Q: The target is a DNA metabolism protein from Clostridia: MNQEKRILVCEDSMEGIFSAVYDGWKECAGGCKVNIQTSFPVSMELFTSYREIATDQSKAGKVMRTILMRLGSEVYEQICLAAASADEDRGTAIYYVLHRALGGGRCEKRVMEALADPYVSRVAKMALCVKREYHHYFGFVRFREIGGRFLLAKIQPGNDILSLMALHFSNRFPNENWVIYDEKRQKALCHEKGKECVMRKEVRIQVPGSAVGDMGEYEELWQTFCDSISIEARRNEKLQKQMLALHFRSNMPEFSVKG

The starting nanobody is: EVQLVESGGGLVQPGGSLRLSCAASGFNFALSSMSWVRQAPGKGLEWVATIGFYGNSTDYVDSVKGRFTISRDNAKKSLYLQMNSLRAEDTAVYYCAKVDVFDPGNFSRGQGTLVTVSS

The predicted pose of the binder on its target:
């Protein structure tokens, strides 16, 4: 079977992966082999075309809603967990699991039981690895109090687990201001008492160089951090709310695809 | 632009057979699930059958199981419905339909082909 290979290069994020799934689904005639990656390769391969995929929150949302409504909450959770994996092949594995699950005359709601399929097996393994990692952090995140204002934890997770931690830590510390900072990805999950968690991207936290006993200095640091958080939250709020809401809705089977 | 053109309809006696064809263009046929839907006189649309990509799994409404066979030819961008053991209640305009997996409100069909089953 002679197939041209197409590599879709997308943002290293869940929304990037799902945007590429949407575009890949529409672009290739049945003879085209699709790979989804988050980085360009060091050297270009022969007989391979490369296309950069823009992140599009509407496209990502449509993919996620289709998975949830047509394949159910269990499959949805496993796909979202796999999308959070750091593994470079996660986009490709997710793409072909969805091809199988949605490409038949009837949706295969039990697709994740077909472990003889190598893409199903890869998604299941990645999902398990991601789940084990964030469960580890449920018990072992070490918060440091900053100036009596907020709790800060810094982590360097292998997988992109930060959004998966939101429900647990909101339930555990509902009356605290806290930040969990992923140093590897420069992302912060932020919780202000009485408010919903907010995800901030491109956050660079610098520790003050001096010992500080003055509440004014900590209040200034907190205000600077909140201002940085607010700017980034406004920029990404709609997609983040969609992704968090869909993640939590994975346990609410009343959802149906209309139309 | 999506174009779907149905053909092969006609008048047939009960117990007879017909084969419907649909020529498709303007979209990625090979990666689209395709359906037949029908509309009996004075009634709404009824789903009849669906076939996934690559001619794999199929699904049918109960009233046509064992009598109708949906198939596809990706090289010719064509969808088919073989209808055997036809009954009067199969009388309808039959439409070839493209359903967009990620955009379910984006439903495309042709102008249809009339099948009349009458003595």
């Amino acid at each position: 079977m002679n197939q041209e290979k197409r590599i879709l290069v997308c943002e290293d994020s869940m929304e990037g992966i799902f945007s590429a799934v949407y575009d890949g689904w529409k672009e290739c005639a049945g003879g085209c082999k699709v790979n989804i990656q988050t980085s360009f390769p060091v050297s270009m391969e022969l007989f391979t075309s490369y296309r950069e995929i823009a992140t599009d929150q509407s496209k990502a949302g449509k993919v996620m809603r289709t998975i949830l409504m047509r394949l159910g909450s269990e499959v949805y959770e496993q796909i979202c967990l796999a999308a959070a994996s750091a593994d470079e092949d996660r986009g490709t594995a997710i793409y072909y699991v969805l091809h199988r699950a949605l490409g038949g005359g009837r949706c295969e709601k039990r697709v994740m039981e077909a472990l003889a399929d190598p893409y199903v097996s890869r998604v299941a393994k990645m999902a398990l690895c991601v789940k084990r990692e964030y469960h580890h952090y449920f018990g072992f995140v070490r918060f440091r109090e900053i100036g009596g204002r907020f709790l800060l934890a810094k982590i360097q997770p292998g997988n992109d687990i930060l959004s998966l931690m939101a429900l647990h830590f909101s339930n555990r510390f509902p009356n605290e201001n806290w930040v969990i900072y992923d140093e590897k990805r420069q992302k912060a999950l932020c919780h202000e008492k009485g408010k919903e968690c907010v995800m901030r991207k491109e956050v660079r936290i610098q520790v003050p160089g001096s010992a500080v006993g003055d509440m004014g200095e900590y209040e200034e640091l907190w205000q600077t951090f909140c201002d940085s958080i607010s700017i980034e939250a406004r920029r990404n709020e709609k997609l983040q709310k969609q992704m968090l809401a869909l993640h939590f809705r994975s346990n609410m089977p009343e959802f149906s695809v209309k139309g | 632009e999506v174009q779907l053109v149905e053909s092969g309809g006609g008048l047939v006696q009960p117990g007879g057979s017909l084969r419907l064809s649909c020529a498709a263009s303007g979209f990625n046929f090979a990666l689209s699930s395709m359906s037949w839907v029908r509309q009996a006189p004075g009634k709404g649309l009824e789903w009849v059958a669906t076939i996934g990509f690559y001619g794999n799994s199929t699904d049918y409404v109960d009233s046509v199981k064992g009598r109708f066979t949906i198939s596809r030819d990706n090289a010719k961008k064509s969808l088919y419905l073989q209808m055997n053991s036809l009954r009067a209640e199969d009388t309808a305009v039959y439409y070839c339909a493209k359903v967009d997996v990620f955009d379910p409100g984006n439903f495309s069909r042709g102008q249809g082909t009339l099948v009349t089953v009458s003595s």

A: Every structure and binding effect discussed here is computed, not measured.

Q: The first mutant changes the binder's leucine 31 to valine, glycine 52 to histidine and valine 101 to glutamate. What happens?

A: Originally, Leu31 rests against target Cys28, Gly52 grazes the target's Gly103–Gly105 stretch, and Val101 meets target Leu102. The mutant is predicted to bind far worse, with no reliable pose. Histidine may crowd that glycine stretch, and a charged glutamate probably suits a leucine neighbour poorly.

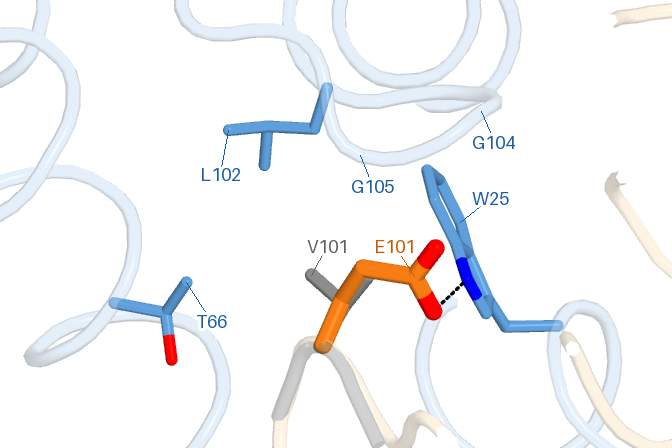
Valine 101 to glutamate near target Trp25 and Leu102, with the old side chain gray, the new one orange and target residues blue. Here and below, any dashes link polar atoms that lie close in one sampled model; the text goes by what most predictions agree on, which may be fewer bonds.

Q: What about leucine 31 to proline with glycine 52 to histidine?

A: These again alter the residues beside target Cys28 and Gly103–Gly105. Predicted affinity is far lower than for the parent sequence, and the binder's placement is uncertain. Histidine is the shared suspect, though proline could also distort CDR1.

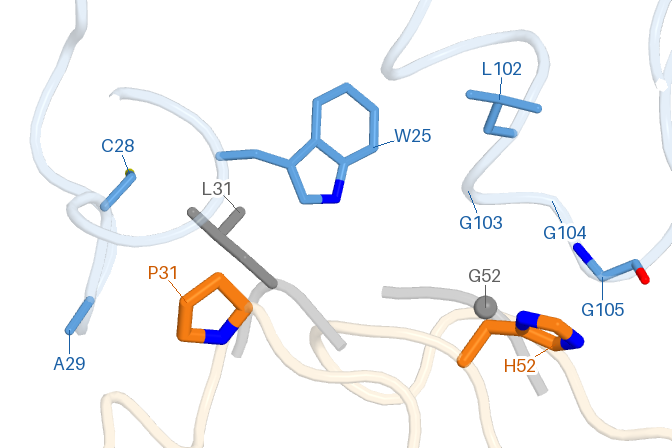
Glycine 52 to histidine and leucine 31 to proline, near target Cys28 and Gly103–Gly105.

Q: And asparagine 28 to threonine with glycine 52 to tyrosine?

A: Asn28 hydrogen-bonds to the backbone of target Cys28 and touches Ala29, while Gly52 skims the target's glycines. This mutant scores far below the parent sequence and has no dependable pose. Position 52 may lack room for a ring.

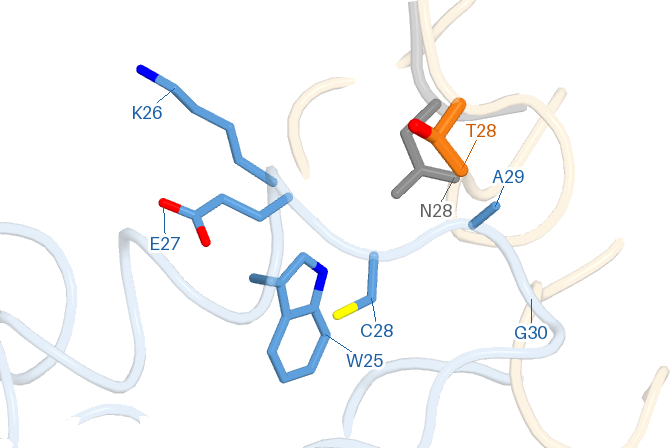
Asparagine 28 to threonine, overlaid on the parent's pose beside target Cys28 and Ala29.

Q: How do asparagine 28 to glycine, phenylalanine 53 to isoleucine and valine 101 to proline fare?

A: Asn28 and Val101 contact target Cys28 and Leu102 respectively. Phe53 lies against target Trp25, His99 and Gly103, with a backbone hydrogen bond to Gly103. The mutant is predicted to bind worse. Gly28 bonds to the backbone of target Ala29 and Pro101 touches target Trp25 and Leu102, but Ile53 only brushes the target. The lost aromatic packing may matter in this parent, though no mutation is isolated.

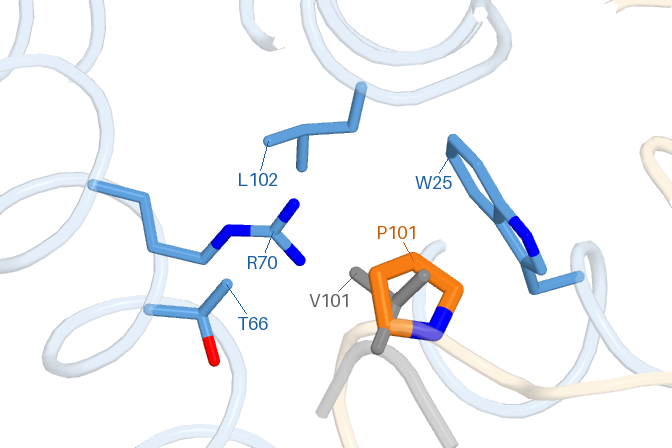
Valine 101 to proline beside target Trp25 and Leu102.

Q: What comes of glycine 52 to isoleucine with proline 104 to leucine?

A: Gly52 borders the target's glycine stretch, and Pro104 touches target Val257. Predicted affinity is much lower, with no trustworthy pose. Crowding at position 52 is again plausible, as is a loss of CDR3 rigidity.

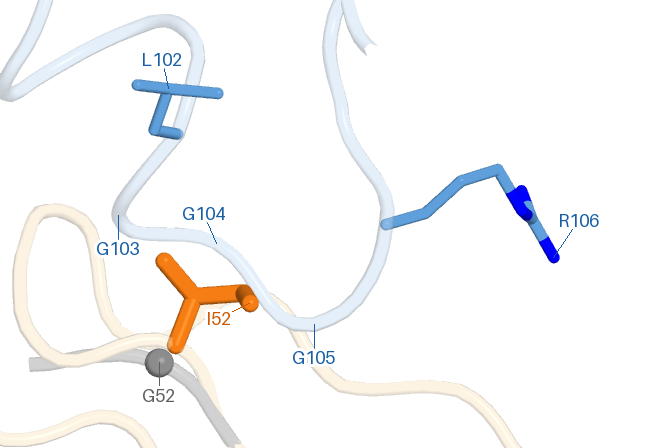
Glycine 52 to isoleucine, overlaid on the parent's pose near target Gly103–Gly105.

Q: And phenylalanine 53 to threonine, aspartate 59 to leucine and proline 104 to histidine?

A: Phe53 contacts target Trp25 and His99, Asp59 forms a salt bridge with target Arg106, and Pro104 meets target Val257. The combination scores far below the parent sequence and cannot be placed reliably. Removing both a ring and a charge pair probably costs CDR2 much of its hold.

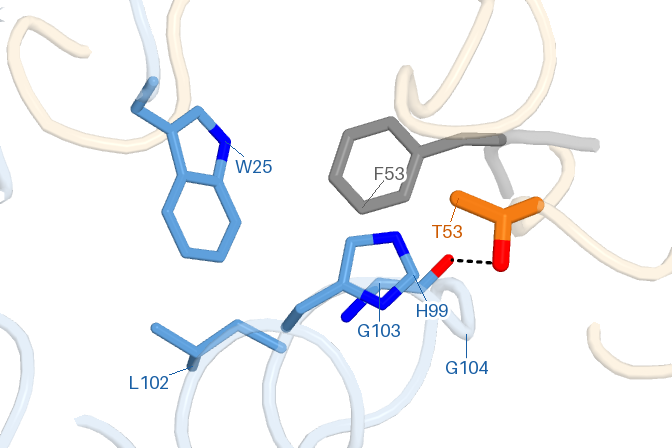
Phenylalanine 53 to threonine near target Trp25, His99 and Gly103.

Q: What about aspartate 100 to phenylalanine, valine 101 to proline and phenylalanine 102 to tyrosine?

A: In CDR3, Asp100 has no stable target contact, Val101 touches target Leu102, and Phe102 sits among the target's helical residues Val21, Tyr22, Trp25, Val63, Thr66 and Leu102. This mutant is predicted to bind better and becomes the parent sequence.

Phe100 now lies against target Tyr22, Trp25 and Lys26. Pro101 adds contact with target Trp25 and a backbone hydrogen bond to Thr66, while Tyr102 keeps the same neighbours. The binder's Trp47 also reaches target Lys258. Covering an aromatic patch and stiffening the loop may both help, but the credit belongs to the set.

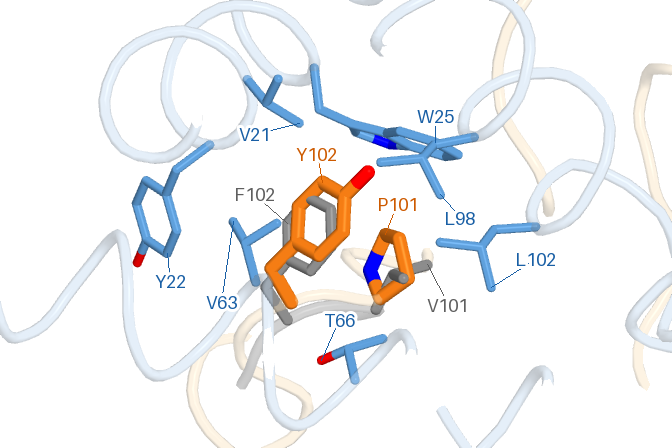
Phenylalanine 102 to tyrosine and valine 101 to proline, among target Tyr22, Trp25, Thr66 and Leu102.

Q: From there, what do phenylalanine 53 to proline and tyrosine 102 to phenylalanine do?

A: Phe53 covers target Trp25, His99 and Gly103, and Tyr102 sits between the target's helices. Predicted affinity is far lower. The pose shifts: Pro53 touches only target Gly103, and binder Ser57 and Pro101 lose backbone hydrogen bonds, although CDR1 gains contacts. Since Phe102 retains its neighbours, proline is the likelier cause, lacking both an aromatic ring and a backbone NH.

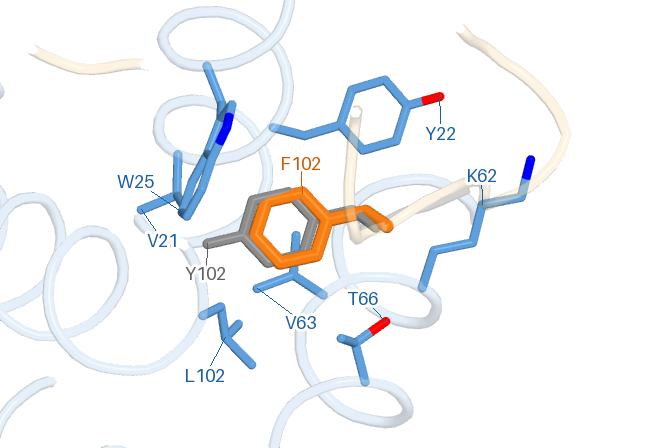
Tyrosine 102 to phenylalanine among target Tyr22, Trp25 and Val63.

Q: And serine 33 to tyrosine, valine 99 to leucine and tyrosine 102 to asparagine?

A: Ser33 hydrogen-bonds to the backbone of target Gly103, Val99 grazes target Trp25 and Gly259, and Tyr102 occupies the largely hydrophobic site around target Val21. The mutant scores far below the parent sequence, without a credible pose. Small, polar asparagine probably cannot fill that site, though the two enlargements may contribute.

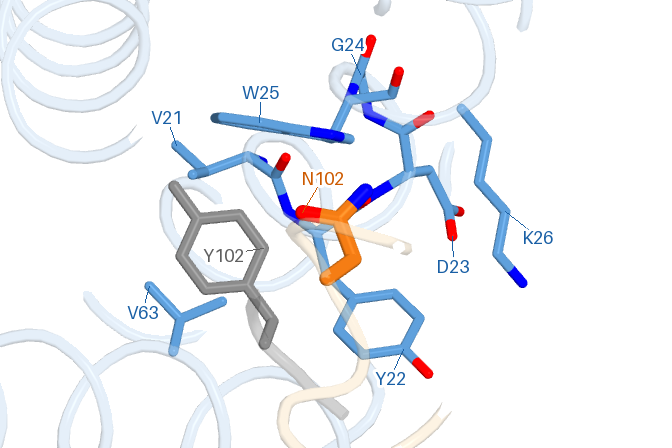
Tyrosine 102 to asparagine, overlaid on the parent's pose near target Val21, Tyr22 and Trp25.

Q: How about serine 57 to glutamine with aspartate 103 to valine?

A: Ser57 hydrogen-bonds to the backbone of target Gly105, while Asp103 touches target Tyr22 and pairs with Lys62. The mutant is predicted to bind far worse. It adopts a different pose, with Gln57 bonding to the backbone of target His135 and Val103 against target Tyr76. The original polar contacts may therefore help position the binder.

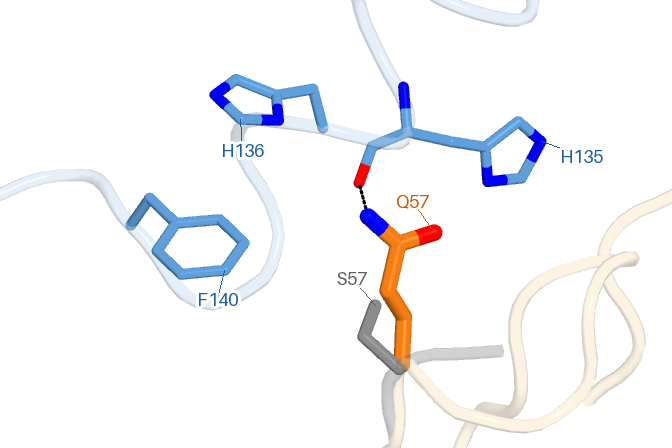
Serine 57 to glutamine near target His135, His136 and Phe140, with the old binder overlaid on the new pose.

Q: What follows from serine 35 to asparagine, phenylalanine 53 to tryptophan and proline 101 to serine?

A: Ser35 makes no lasting target contact, whereas Phe53 and Pro101 both lean on target Trp25. Predicted affinity is much lower, and the pose is unresolved. Tryptophan may be too bulky and serine too flexible, but there are no reliable contacts to confirm either.

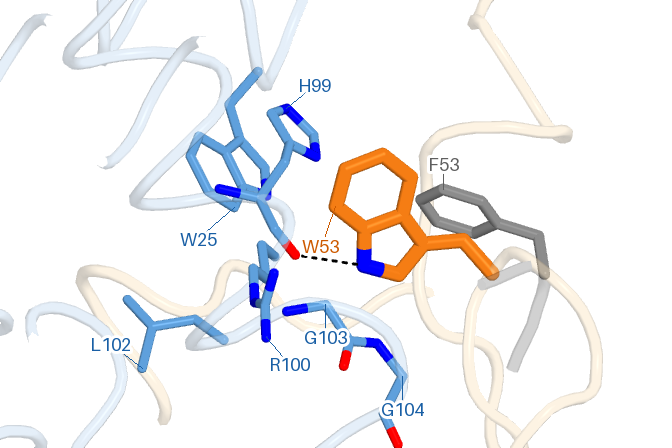
Phenylalanine 53 to tryptophan near target Trp25, His99 and Gly103.

Q: And leucine 31 to tyrosine with serine 33 to isoleucine?

A: In this parent, Leu31 only brushes target Gln3 and Cys28, and Ser33 bonds to target Gly103. The pair scores above the parent sequence and is carried forward. Tyr31 rests on target Gly30 and His99, while Ile33 exchanges the hydrogen bond for packing against target Trp25 and Gly103. Broader coverage by CDR1 probably explains the gain, through either mutation or both.

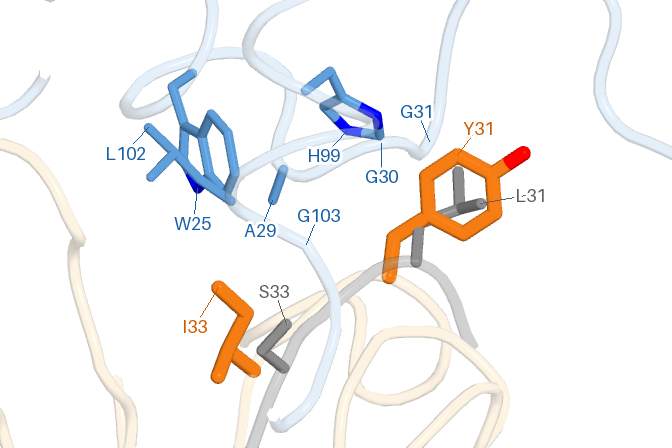
Leucine 31 to tyrosine and serine 33 to isoleucine, beside target Trp25, Gly30, His99 and Gly103.

Q: What about tyrosine 31 to tryptophan, isoleucine 33 to valine and glycine 52 to alanine?

A: Tyr31 and Ile33 hold the contacts just described, and Gly52 still skims target Gly103–Gly105. The mutant is predicted to bind far worse, with no convincing placement. Even a methyl group may be too much at position 52, although altered CDR1 packing could also be responsible.

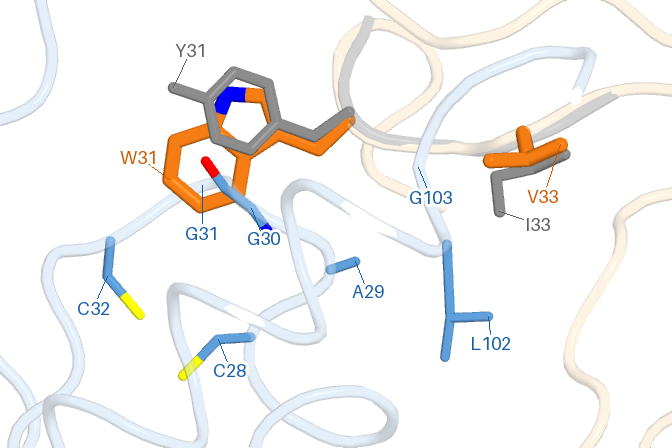
Tyrosine 31 to tryptophan and isoleucine 33 to valine, overlaid on the parent's pose near target Gly30 and Gly103.

Q: And phenylalanine 53 to proline, phenylalanine 100 to aspartate and proline 101 to valine?

A: All three existing residues touch target Trp25. Predicted affinity is far lower, and no reliable pose emerges. Stripping so much packing from around that tryptophan is a likely reason.

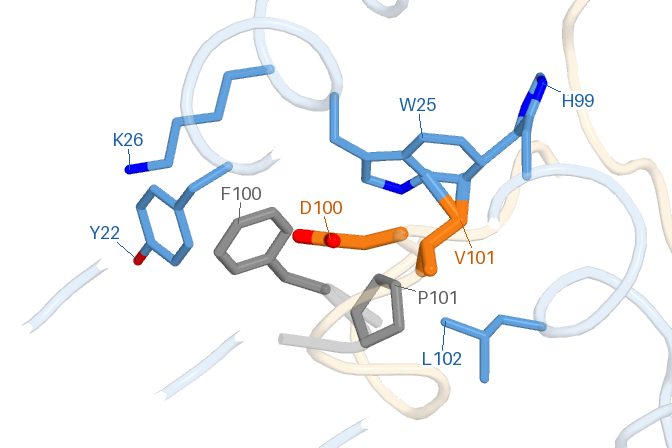
Proline 101 to valine and phenylalanine 100 to aspartate, near target Tyr22, Trp25 and Leu102.

Q: How do asparagine 28 to glycine and phenylalanine 53 to isoleucine fare in this parent?

A: Here Asn28 touches target Gly31, and Phe53 still covers target Trp25, His99 and Gly103. The mutant scores about level with the parent sequence, which is retained. Gly28 and Ile53 make backbone hydrogen bonds to target Ala29 and Gly103 respectively, and binder Tyr31 gains contact with target Gly31. With binder Ile33 and Phe100 now against target Trp25, the ring at position 53 may matter less than before.

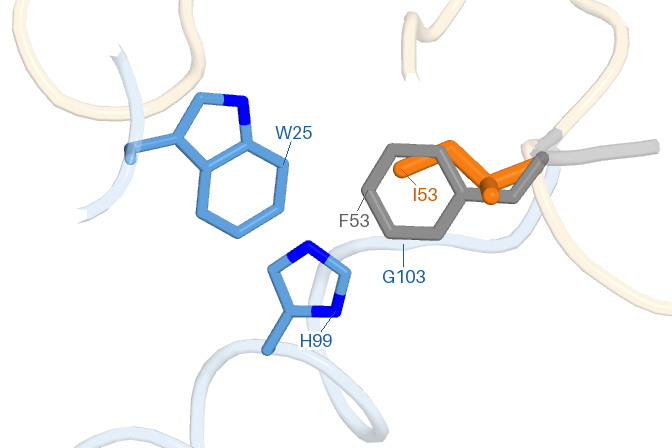
Phenylalanine 53 to isoleucine beside target Trp25, His99 and Gly103.

Q: Which design comes out best overall?

A: It combines leucine 31 to tyrosine, serine 33 to isoleucine, aspartate 100 to phenylalanine, valine 101 to proline and phenylalanine 102 to tyrosine. It is predicted to bind far better than the start, with moderate confidence in the modelled interface.

Its sequence is: EVQLVESGGGLVQPGGSLRLSCAASGFNFAYSIMSWVRQAPGKGLEWVATIGFYGNSTDYVDSVKGRFTISRDNAKKSLYLQMNSLRAEDTAVYYCAKVFPYDPGNFSRGQGTLVTVSS

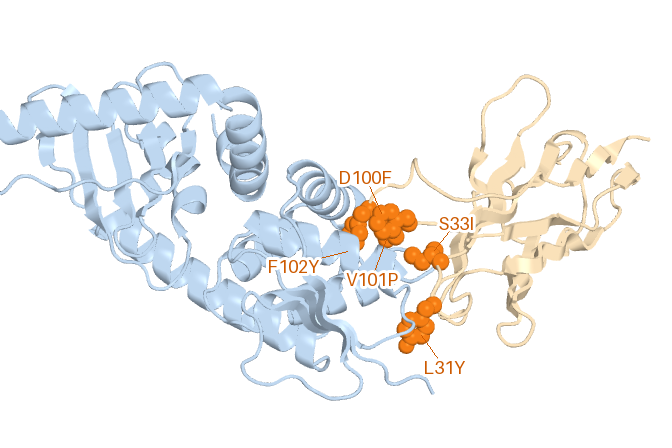
The final complex, with the target pale blue, the binder pale orange and the mutated side chains as orange spheres.

Q: What does this target want from a binder?

A: The predictions favor aromatic and hydrophobic packing around target Trp25 and the neighbouring helical surface. The binder supplies it through rings at 31, 100 and 102, together with Ile33, Pro101 and Phe53, where isoleucine appears tolerable once the rest is present. They also favor keeping the polar contacts: binder Ser57 with the backbone of target Gly105, and binder Asp59 and Asp103 with target Arg106 and Lys62.

Position 52 is safest as glycine, since every mutant replacing it scores far lower, though always alongside other mutations. With the same caveat, the predictions argue against proline, threonine or tryptophan at 53, small polar or charged residues at 100–102, and removing either salt bridge.